Changes to a nanobody against a WYL domain-containing protein

The target is a WYL domain-containing protein from Enterobacterales: MNVRLNGLISGLVSYRYALDGRPLRRYPMEQQAQIITDWYILNTHGYIAWCTLKERGNITLDGDTTESVIRSQYQKTLQNFPWR

The starting nanobody, numbered sequentially rather than by an antibody scheme: QWQLVESGGGLVQAGGSLRLSCTASGFTVSDAILGWYRQTAGNEREWVALIFSNDLIVYADSVKGRFTISRDNAKNTVYLQMNSLKPEDTAVYYCTADILDEETGTLYRYWGQGTPVTVSS

Predicted starting complex, target first:
């Protein structure tokens, strides 16, 4: 089956982004998917897992990676998500 | 060992509907991030829909309101219900599963082999 380690071959679907205070709906569609996936990892698997994936290139957030900062930034960006 | 198998693709007229299925073997879908991507000839694969293990769902803007992703954990299957199909929906559709191996910190993405969908005008 089609196994891809660390997103190396699938880099075409990984999109770099910065969490700059915009709500999620203001991001390009491709960045929206990346932001939600990266937030899910942080929320479900924790900061150490998030950092490991960031170092390996799977998580593509630009900027400050301090835990309290990124948790606050993700919460602000994902406010009222999912949208109805 | 680990497999995703898509089915349900085919030829359909514009305005019609199809339901794609993707069945996993070798792992359970309940803990995975599941998704559908599509690819037209000469282009990169594009995201269509994601469903997370906590049932959060996101859609690409081009399919929102027309496509519905769902998961049946008992059947180890993810679905894509495609309604109001347009010729621009013509593509090979791939399902995906993202699984974190917590031992190694590696995020694996598994791809199915794809199911072609053709929407005629």
């Amino acid at each position: 089956m089609n196994v891809r380690l660390n997103g190396l071959i699938s880099g075409l679907v990984s999109y770099r982004y910065a969490l700059d205070g915009r709500p999620l709906r203001r991001y390009p569609m491709e960045q929206q998917a990346q932001i939600i996936t990266d937030w899910y990892i942080l929320n479900t698997h924790g900061y150490i897992a998030w950092c490991t994936l960031k170092e390996r290139g799977n998580i593509t957030l630009d900027g400050d990676t301090t835990e309290s900062v990124i948790r606050s930034q993700y919460q602000k960006t994902l406010q009222n998500f999912p949208w109805r | 060992q680990w497999q995703l198998v898509e089915s349900g693709g085919g030829l359909v007229q514009a305005g019609g509907s199809l339901r794609l299925s993707c069945t996993a073997s070798g792992f359970t879908v309940s803990d995975a991030i599941l998704g559908w991507y599509r690819q037209t000839a000469g282009n990169e694969r594009e995201w269509v829909a994601l469903i997370f293990s906590n049932d959060l769902i996101v859609y690409a803007d081009s399919v929102k309101g027309r496509f519905t992703i769902s998961r049946d954990n008992a059947k180890n299957t993810v679905y894509l219900q495609m309604n109001s199909l347009k010729p621009e929906d013509t593509a090979v559709y791939y399902c995906t599963a993202d699984i974190l191996d917590e031992e190694t910190g590696t995020l694996y993405r598994y791809w199915g082999q794809g199911t072609p969908v053709t929407v005629s005008s």

Every structure and every binding outcome described here is a computational prediction, not a measurement.

1. The first candidate is R109W in CDR3, where the arginine makes a main-chain hydrogen bond to the backbone of target R4. The change is predicted to destabilize the complex, and the starting design remains the incumbent. The variant has no reliable docking position. Tryptophan could in principle make the same bond, so its bulk or the lost charge is the likelier problem.

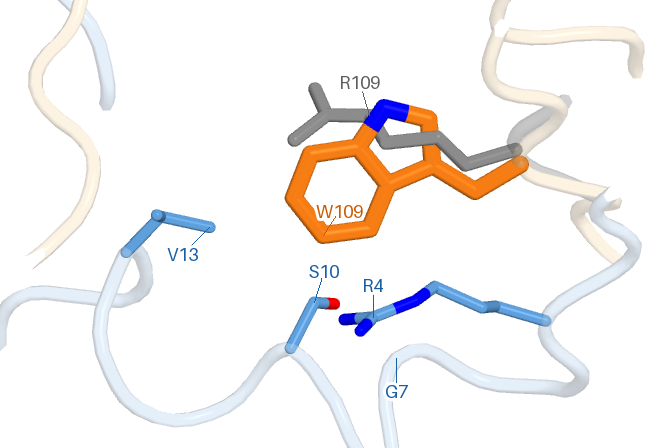
R109W overlaid on the earlier pose, with the old side chain gray, the new one orange, and target R4, G7, S10 and V13 blue. Each close-up shows one of several predicted models, with close polar atoms joined by dashes; the text goes by what most predictions agree on, which may be fewer bonds.

2. I57F/R109T puts a small side chain at that same position opposite target R4, and also replaces a CDR2 isoleucine that has no lasting target contact. The pair underperforms in silico and is dropped. Again no clear binding mode emerges. Both replacements remove arginine's charge, which may matter, but I57F could also be responsible here.

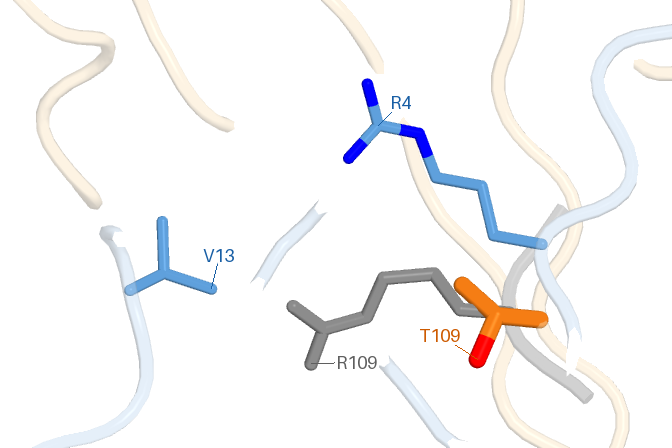
R109T superposed on the earlier pose, beside target R4 and V13.

3. S53G removes the side chain of a CDR2 serine that hydrogen-bonds to target Y40. This is predicted to be advantageous, and the candidate becomes the incumbent. The nanobody shifts, and the glycine bonds to Y40 through its backbone. Probably the missing side chain, or glycine's extra conformational freedom, lets the loop settle more comfortably against the tyrosine.

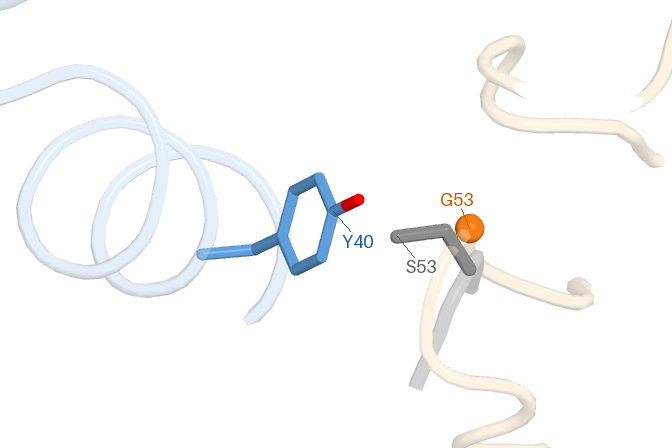
S53G next to target Y40.

4. L50R/G105A alters a CDR2 leucine that grazes target A33 and T37, and a CDR3 glycine whose backbone bonds to target R56. The combination is predicted to be severely damaging, so the incumbent stands. The nanobody cannot be placed with confidence. Arginine may bury a charge against the target helix, or alanine may strain the loop; this candidate cannot separate the two.

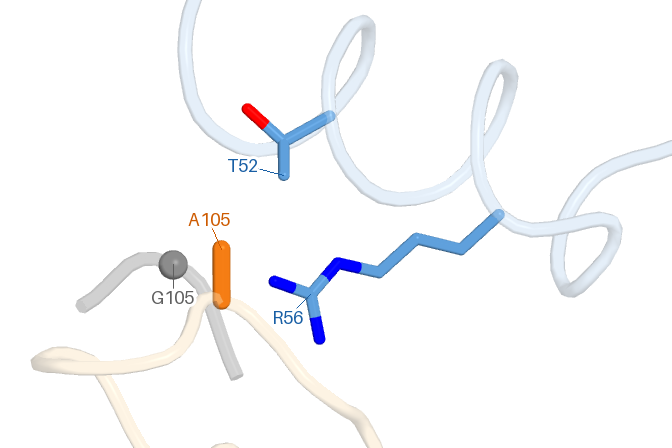
G105A with target T52 and R56.

5. F52V shrinks the CDR2 phenylalanine that lies across target I36, T37 and Y40. It underperforms the incumbent in silico and is set aside. With no dependable pose there are no new contacts to read, but valine is probably too short to cover a patch spanning a full turn of helix.

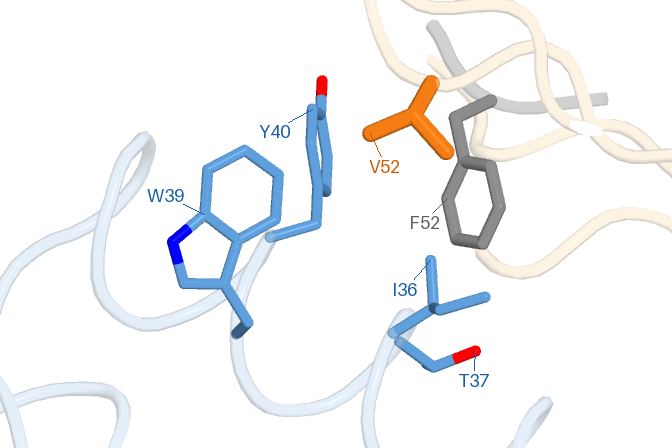
F52V facing target I36, T37, W39 and Y40.

6. In CDR3, L107Q puts a polar amide in place of a leucine resting against target L53. The change is predicted to destabilize the complex, and leucine stays. The glutamine makes a backbone hydrogen bond to target N58 instead. That bond does not require a glutamine side chain, and it seems a poor exchange for hydrophobic packing.

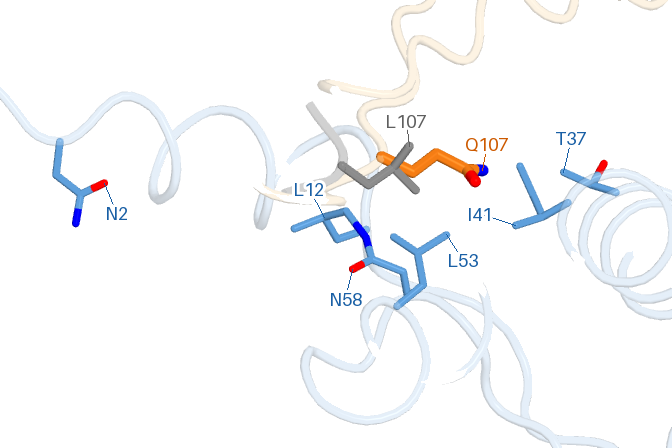
L107Q among target residues including I41, L53 and N58.

7. F52L/D98Q replaces the ring over target I36, T37 and Y40 with leucine, and neutralizes a CDR3 aspartate that has no consistent target contact. Together they are predicted to stabilize the complex, and both are carried forward. In a shifted pose, the leucine meets target I36, Y40 and F81, while the glutamine brushes target T37. Binder Y37 now reaches target A33, binder W47 hydrogen-bonds to target Q32, and binder V58 gains target W83. The broader footprint may explain the gain, though this comparison alone credits neither change.

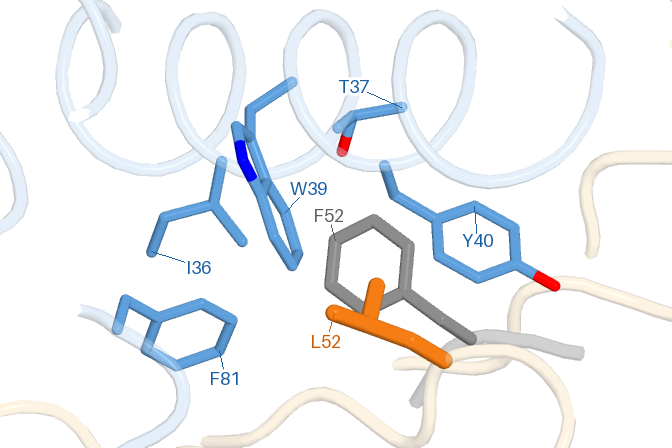
F52L with target I36, T37, W39, Y40 and F81.

8. G53Y/L56R makes two changes in CDR2. The glycine now only skims target Y40, while the leucine sits against target W39, F81 and P82. This candidate underperforms by a wide margin in silico and is discarded. It finds no convincing pose. A charged group may suit that nonpolar cluster poorly, and tyrosine may crowd the loop's approach to the helix.

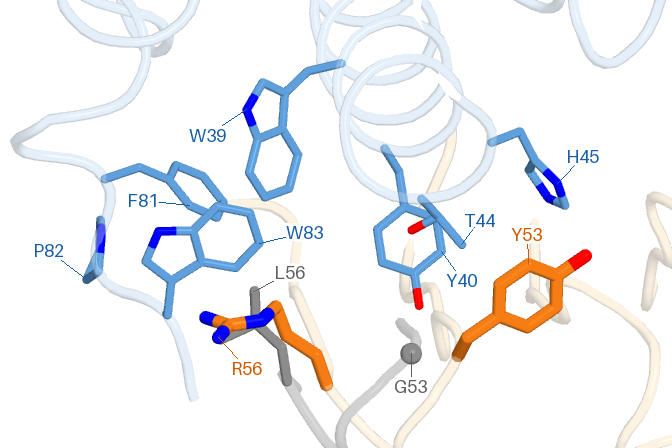
G53Y and L56R near target residues including W39, Y40, F81 and P82.

9. L50V/G53T introduces two beta-branched residues, replacing the leucine that currently contacts target I36 and the glycine beside target Y40. The pair is predicted to destabilize the complex greatly, and neither change is kept. The docking becomes uncertain. Valine has less reach than leucine, and threonine restricts the backbone far more than glycine, so either could unseat CDR2.

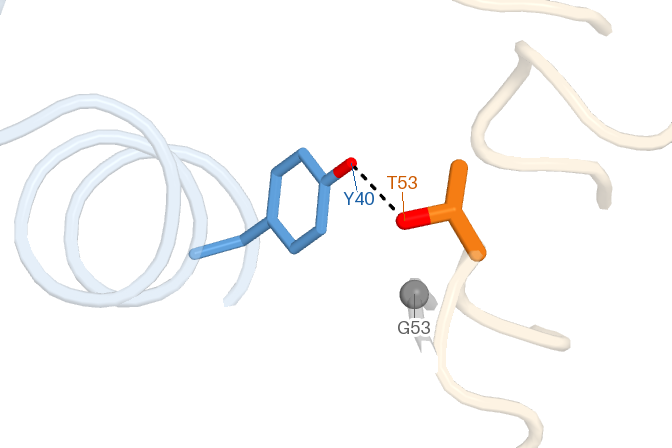
G53T alongside target Y40.

10. G53Y/E102D again places tyrosine at the glycine's light contact with target Y40, and shortens a CDR3 glutamate that hydrogen-bonds to target H45. It is predicted to be highly damaging, leaving the incumbent in place. The tyrosine packs against target Y40 and T44 and makes a backbone bond to Y40, while the aspartate scarcely reaches H45. As the pose moves, binder L107 gains target L53, but binder I33 loses target Y40, and binder L52 and L56 both lose target F81. The new ring appears to make its contacts at its neighbours' expense, although the lost glutamate bond may contribute.

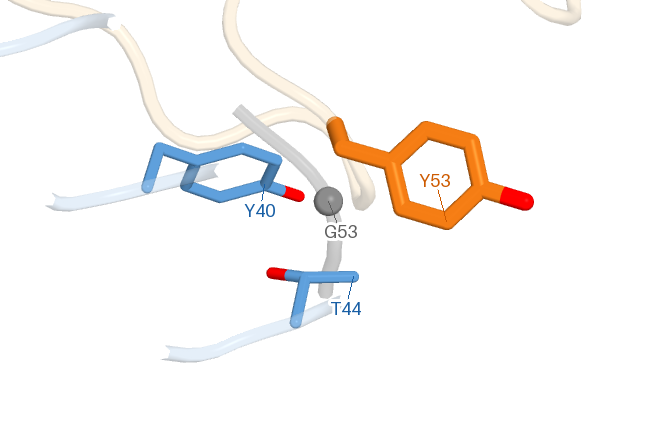
G53Y with target Y40 and T44.

11. G105E/L107V changes the CDR3 glycine whose backbone bonds to target R56, and the leucine now lying against target N58. In silico it underperforms badly, and it goes no further. No well-defined complex results. Glutamate near an arginine looks attractive, but the loop may need glycine's flexibility, and valine may also be too short to replace the leucine.

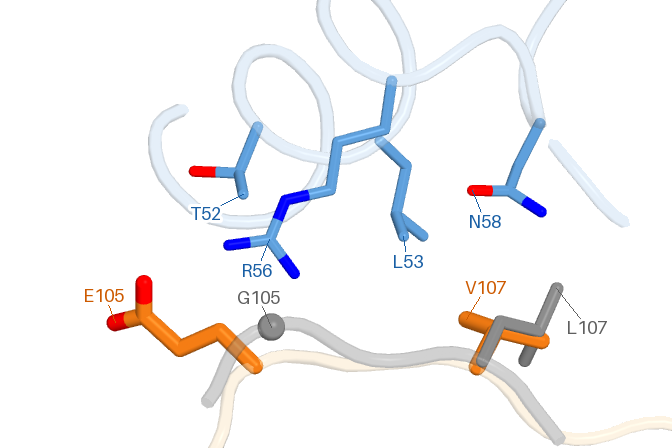
G105E and L107V laid onto the earlier pose, with target T52, L53, R56 and N58.

12. V58L/Q98N adds a carbon to the CDR2 valine nestled among target I36, F81 and W83, and removes one from the glutamine that brushes target T37. These conservative changes are predicted to be strongly damaging and are rejected. The variant lacks a trustworthy pose. The valine's niche may be too snug for leucine, or asparagine may fail to support CDR3 as glutamine does.

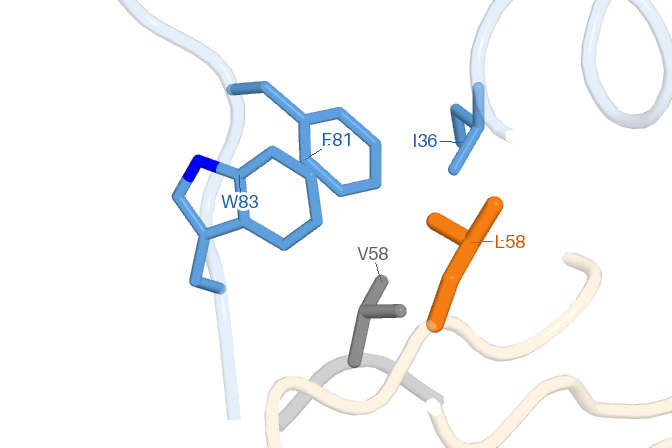
V58L among target I36, F81 and W83.

13. L107Y, on its own, exchanges the leucine against target N58 for an aromatic ring. This is predicted to destabilize the complex severely, so leucine is retained. The nanobody's placement is unresolved. Taken with the glutamine and valine candidates, the result suggests that this position wants a nonpolar side chain of about leucine's size and shape.

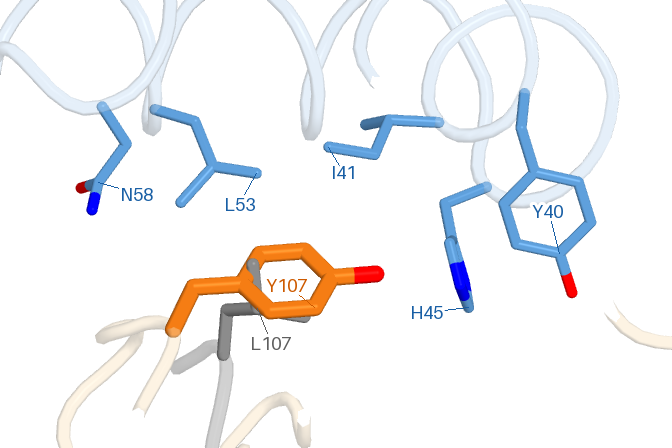
L107Y with target Y40, I41, H45, L53 and N58.

14. L52F restores phenylalanine where the binder's leucine touches target I36, Y40 and F81. The candidate outperforms the incumbent in silico and replaces it. The ring again covers target I36, T37 and Y40, probably filling that surface more completely. The pose adjusts: binder L56 trades target F81 and P82 for W83, binder Y59 gains target R84, and binder Y37 leaves target A33. This design differs from candidate 3 only by D98Q, so the gain in candidate 7 can now be traced to the glutamine. Its slight target contact does not explain that benefit.

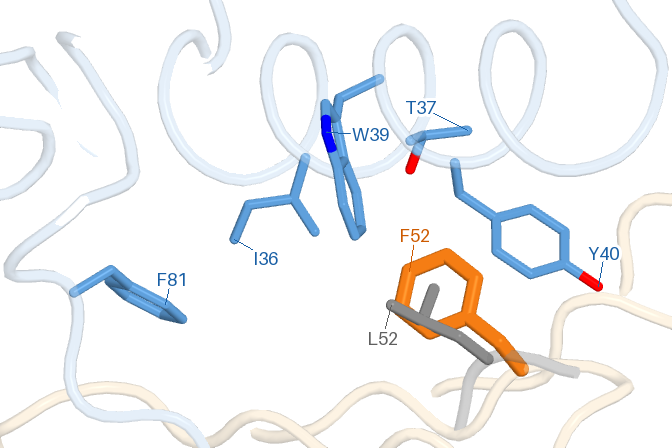
L52F opposite target I36, T37, W39, Y40 and F81.

15. I33L moves the branch point of the CDR1 side chain that leans on target Y40. The swap is predicted to be damaging and is not adopted. Leucine touches both target T37 and Y40, but binder F52 loses T37, binder E102 stops packing against target H45, and binder L56 moves from target W83 to P82. The leucine may be competing with the neighbouring phenylalanine for the same piece of helix.

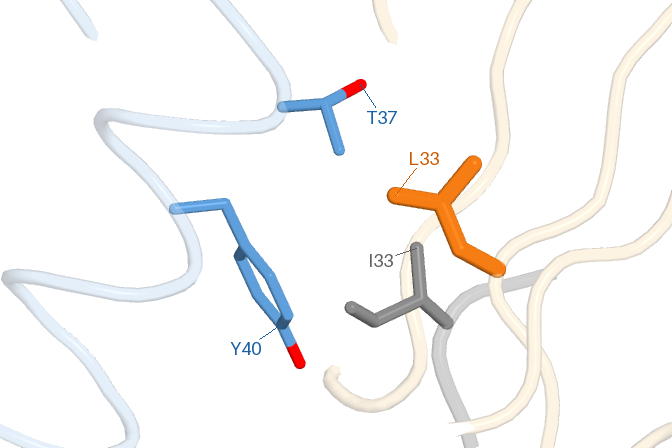
I33L beside target T37 and Y40.

16. L56F/T104E enlarges the CDR2 leucine on target W39 and W83, and replaces a CDR3 threonine whose backbone bonds to target R56. The pair is predicted to stabilize the complex, giving a new incumbent. Phenylalanine packs against target W39 and P82, and glutamate keeps the backbone bond. In the shifted pose, binder D61 contacts target W83, binder K64 bonds to that residue's backbone, and binder L107 gains a backbone bond to target N58. Binder V58, Y59 and E102 lose their packing with target W83, R84 and H45, respectively. Aromatic packing and a negative charge near the target arginine are both plausible benefits, but neither is isolated.

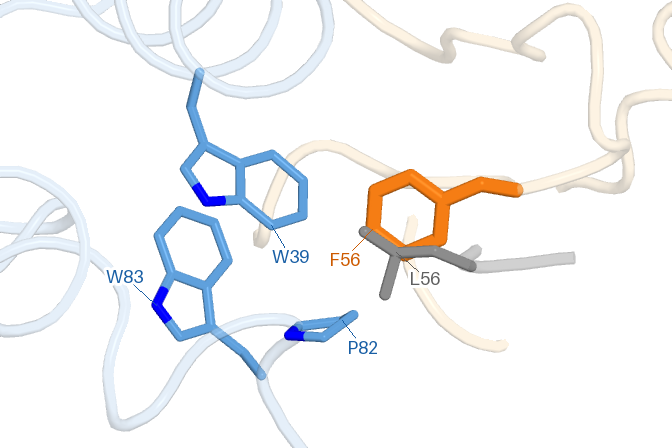
L56F with target W39, P82 and W83.

17. L50V, this time alone, shortens the binder leucine that now rests on target A33. It underperforms in silico, and the incumbent holds. Valine makes no persistent target contact. Alanine projects very little from its helix, so the binder probably has to supply the reach.

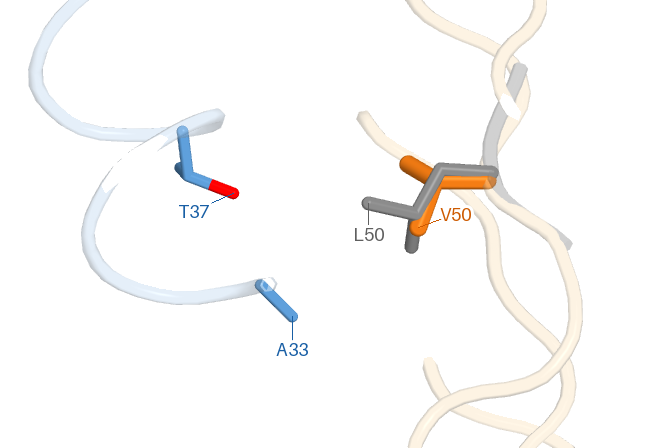
L50V across from target A33 and T37.

18. G53S/L100Y returns serine to the position whose backbone bonds to target Y40, and enlarges a CDR3 leucine lying on target H45 and L53. The combination is predicted to destabilize the complex and is not kept. Serine bonds to Y40, and the new tyrosine adds target A49 to the leucine's contacts. However, the nanobody shifts, separating binder W47 from its bond to target Q32, binder F52 from target T37, and binder D61 from target W83. These losses seem to outweigh the local gain. Serine was already less favorable in candidate 3, so tyrosine's own effect is uncertain.

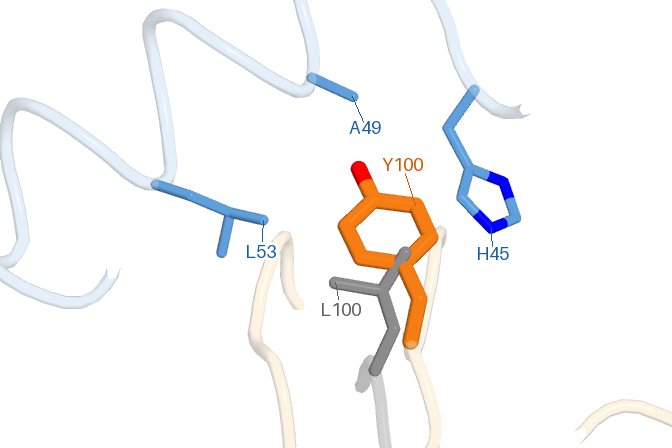
L100Y with target H45, A49 and L53.

19. L50W/L107Q replaces two binder leucines, one touching target A33 and the other both packed against and backbone-bonded to target N58. This candidate is predicted to be very damaging, and both leucines stay. No credible pose is found. Glutamine was unfavorable alone in candidate 6, and tryptophan may add to that by overfilling the space beside the helix.

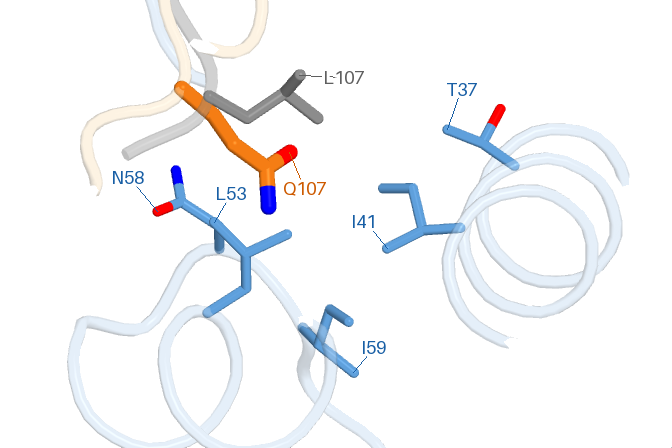
L107Q overlaid on the earlier pose, with target T37, I41, L53, N58 and I59.

The best design is candidate 16, which carries S53G/L56F/D98Q/T104E. It far outperforms the starting nanobody in silico, although its interface is predicted with only moderate confidence. Its sequence is: QWQLVESGGGLVQAGGSLRLSCTASGFTVSDAILGWYRQTAGNEREWVALIFGNDFIVYADSVKGRFTISRDNAKNTVYLQMNSLKPEDTAVYYCTAQILDEEEGTLYRYWGQGTPVTVSS

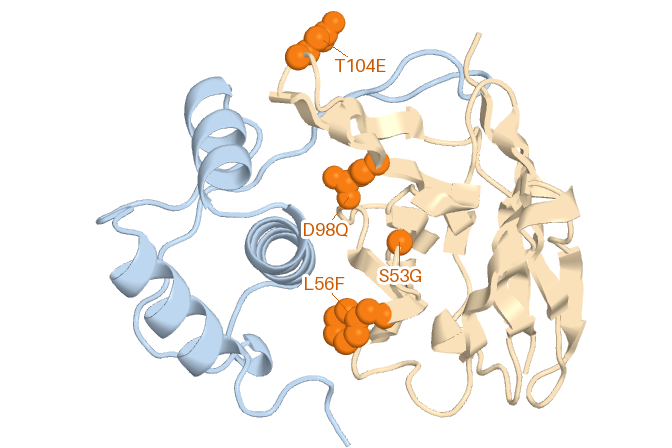
The whole final complex, with the target pale blue, the binder pale orange, and side chains that differ from the start as orange spheres.

The predictions favor a binder that covers the target's helical face from A33 to Y40, and the adjoining F81 and P82, with closely fitted hydrophobic side chains. On the binder, that means isoleucine at 33, leucine at 50 to reach the target alanine, and phenylalanine at 52, where both smaller residues do less well. Phenylalanine at 56 and valine at 58 complete the patch, though both were tested only in paired changes. Glycine is preferred at 53, where the backbone bonds to target Y40. The framework extends this surface: binder W47 packs broadly and bonds to target Q32, binder D61 forms a salt bridge with target R25, and binder K64 engages target W83 and R84.

In CDR3, the favored design places binder L100 on target H45 and L53, and binder L107 on target N58, while binder T106 and the backbone of E104 hydrogen-bond to target R56. Glutamine is preferred to aspartate at binder position 98 despite making little contact. Keeping binder G105 and R109 is prudent, since every candidate replacing them fares worse, though mostly alongside other changes.

The predictions argue against shortening binder positions 50 or 52 and against glutamine or tyrosine at 107. With less certainty, they also disfavor bulk at 50 or 53 and positive charge within the hydrophobic patch. An extra local contact is no assurance of better predicted binding, because several candidates that gain one lose established contacts elsewhere.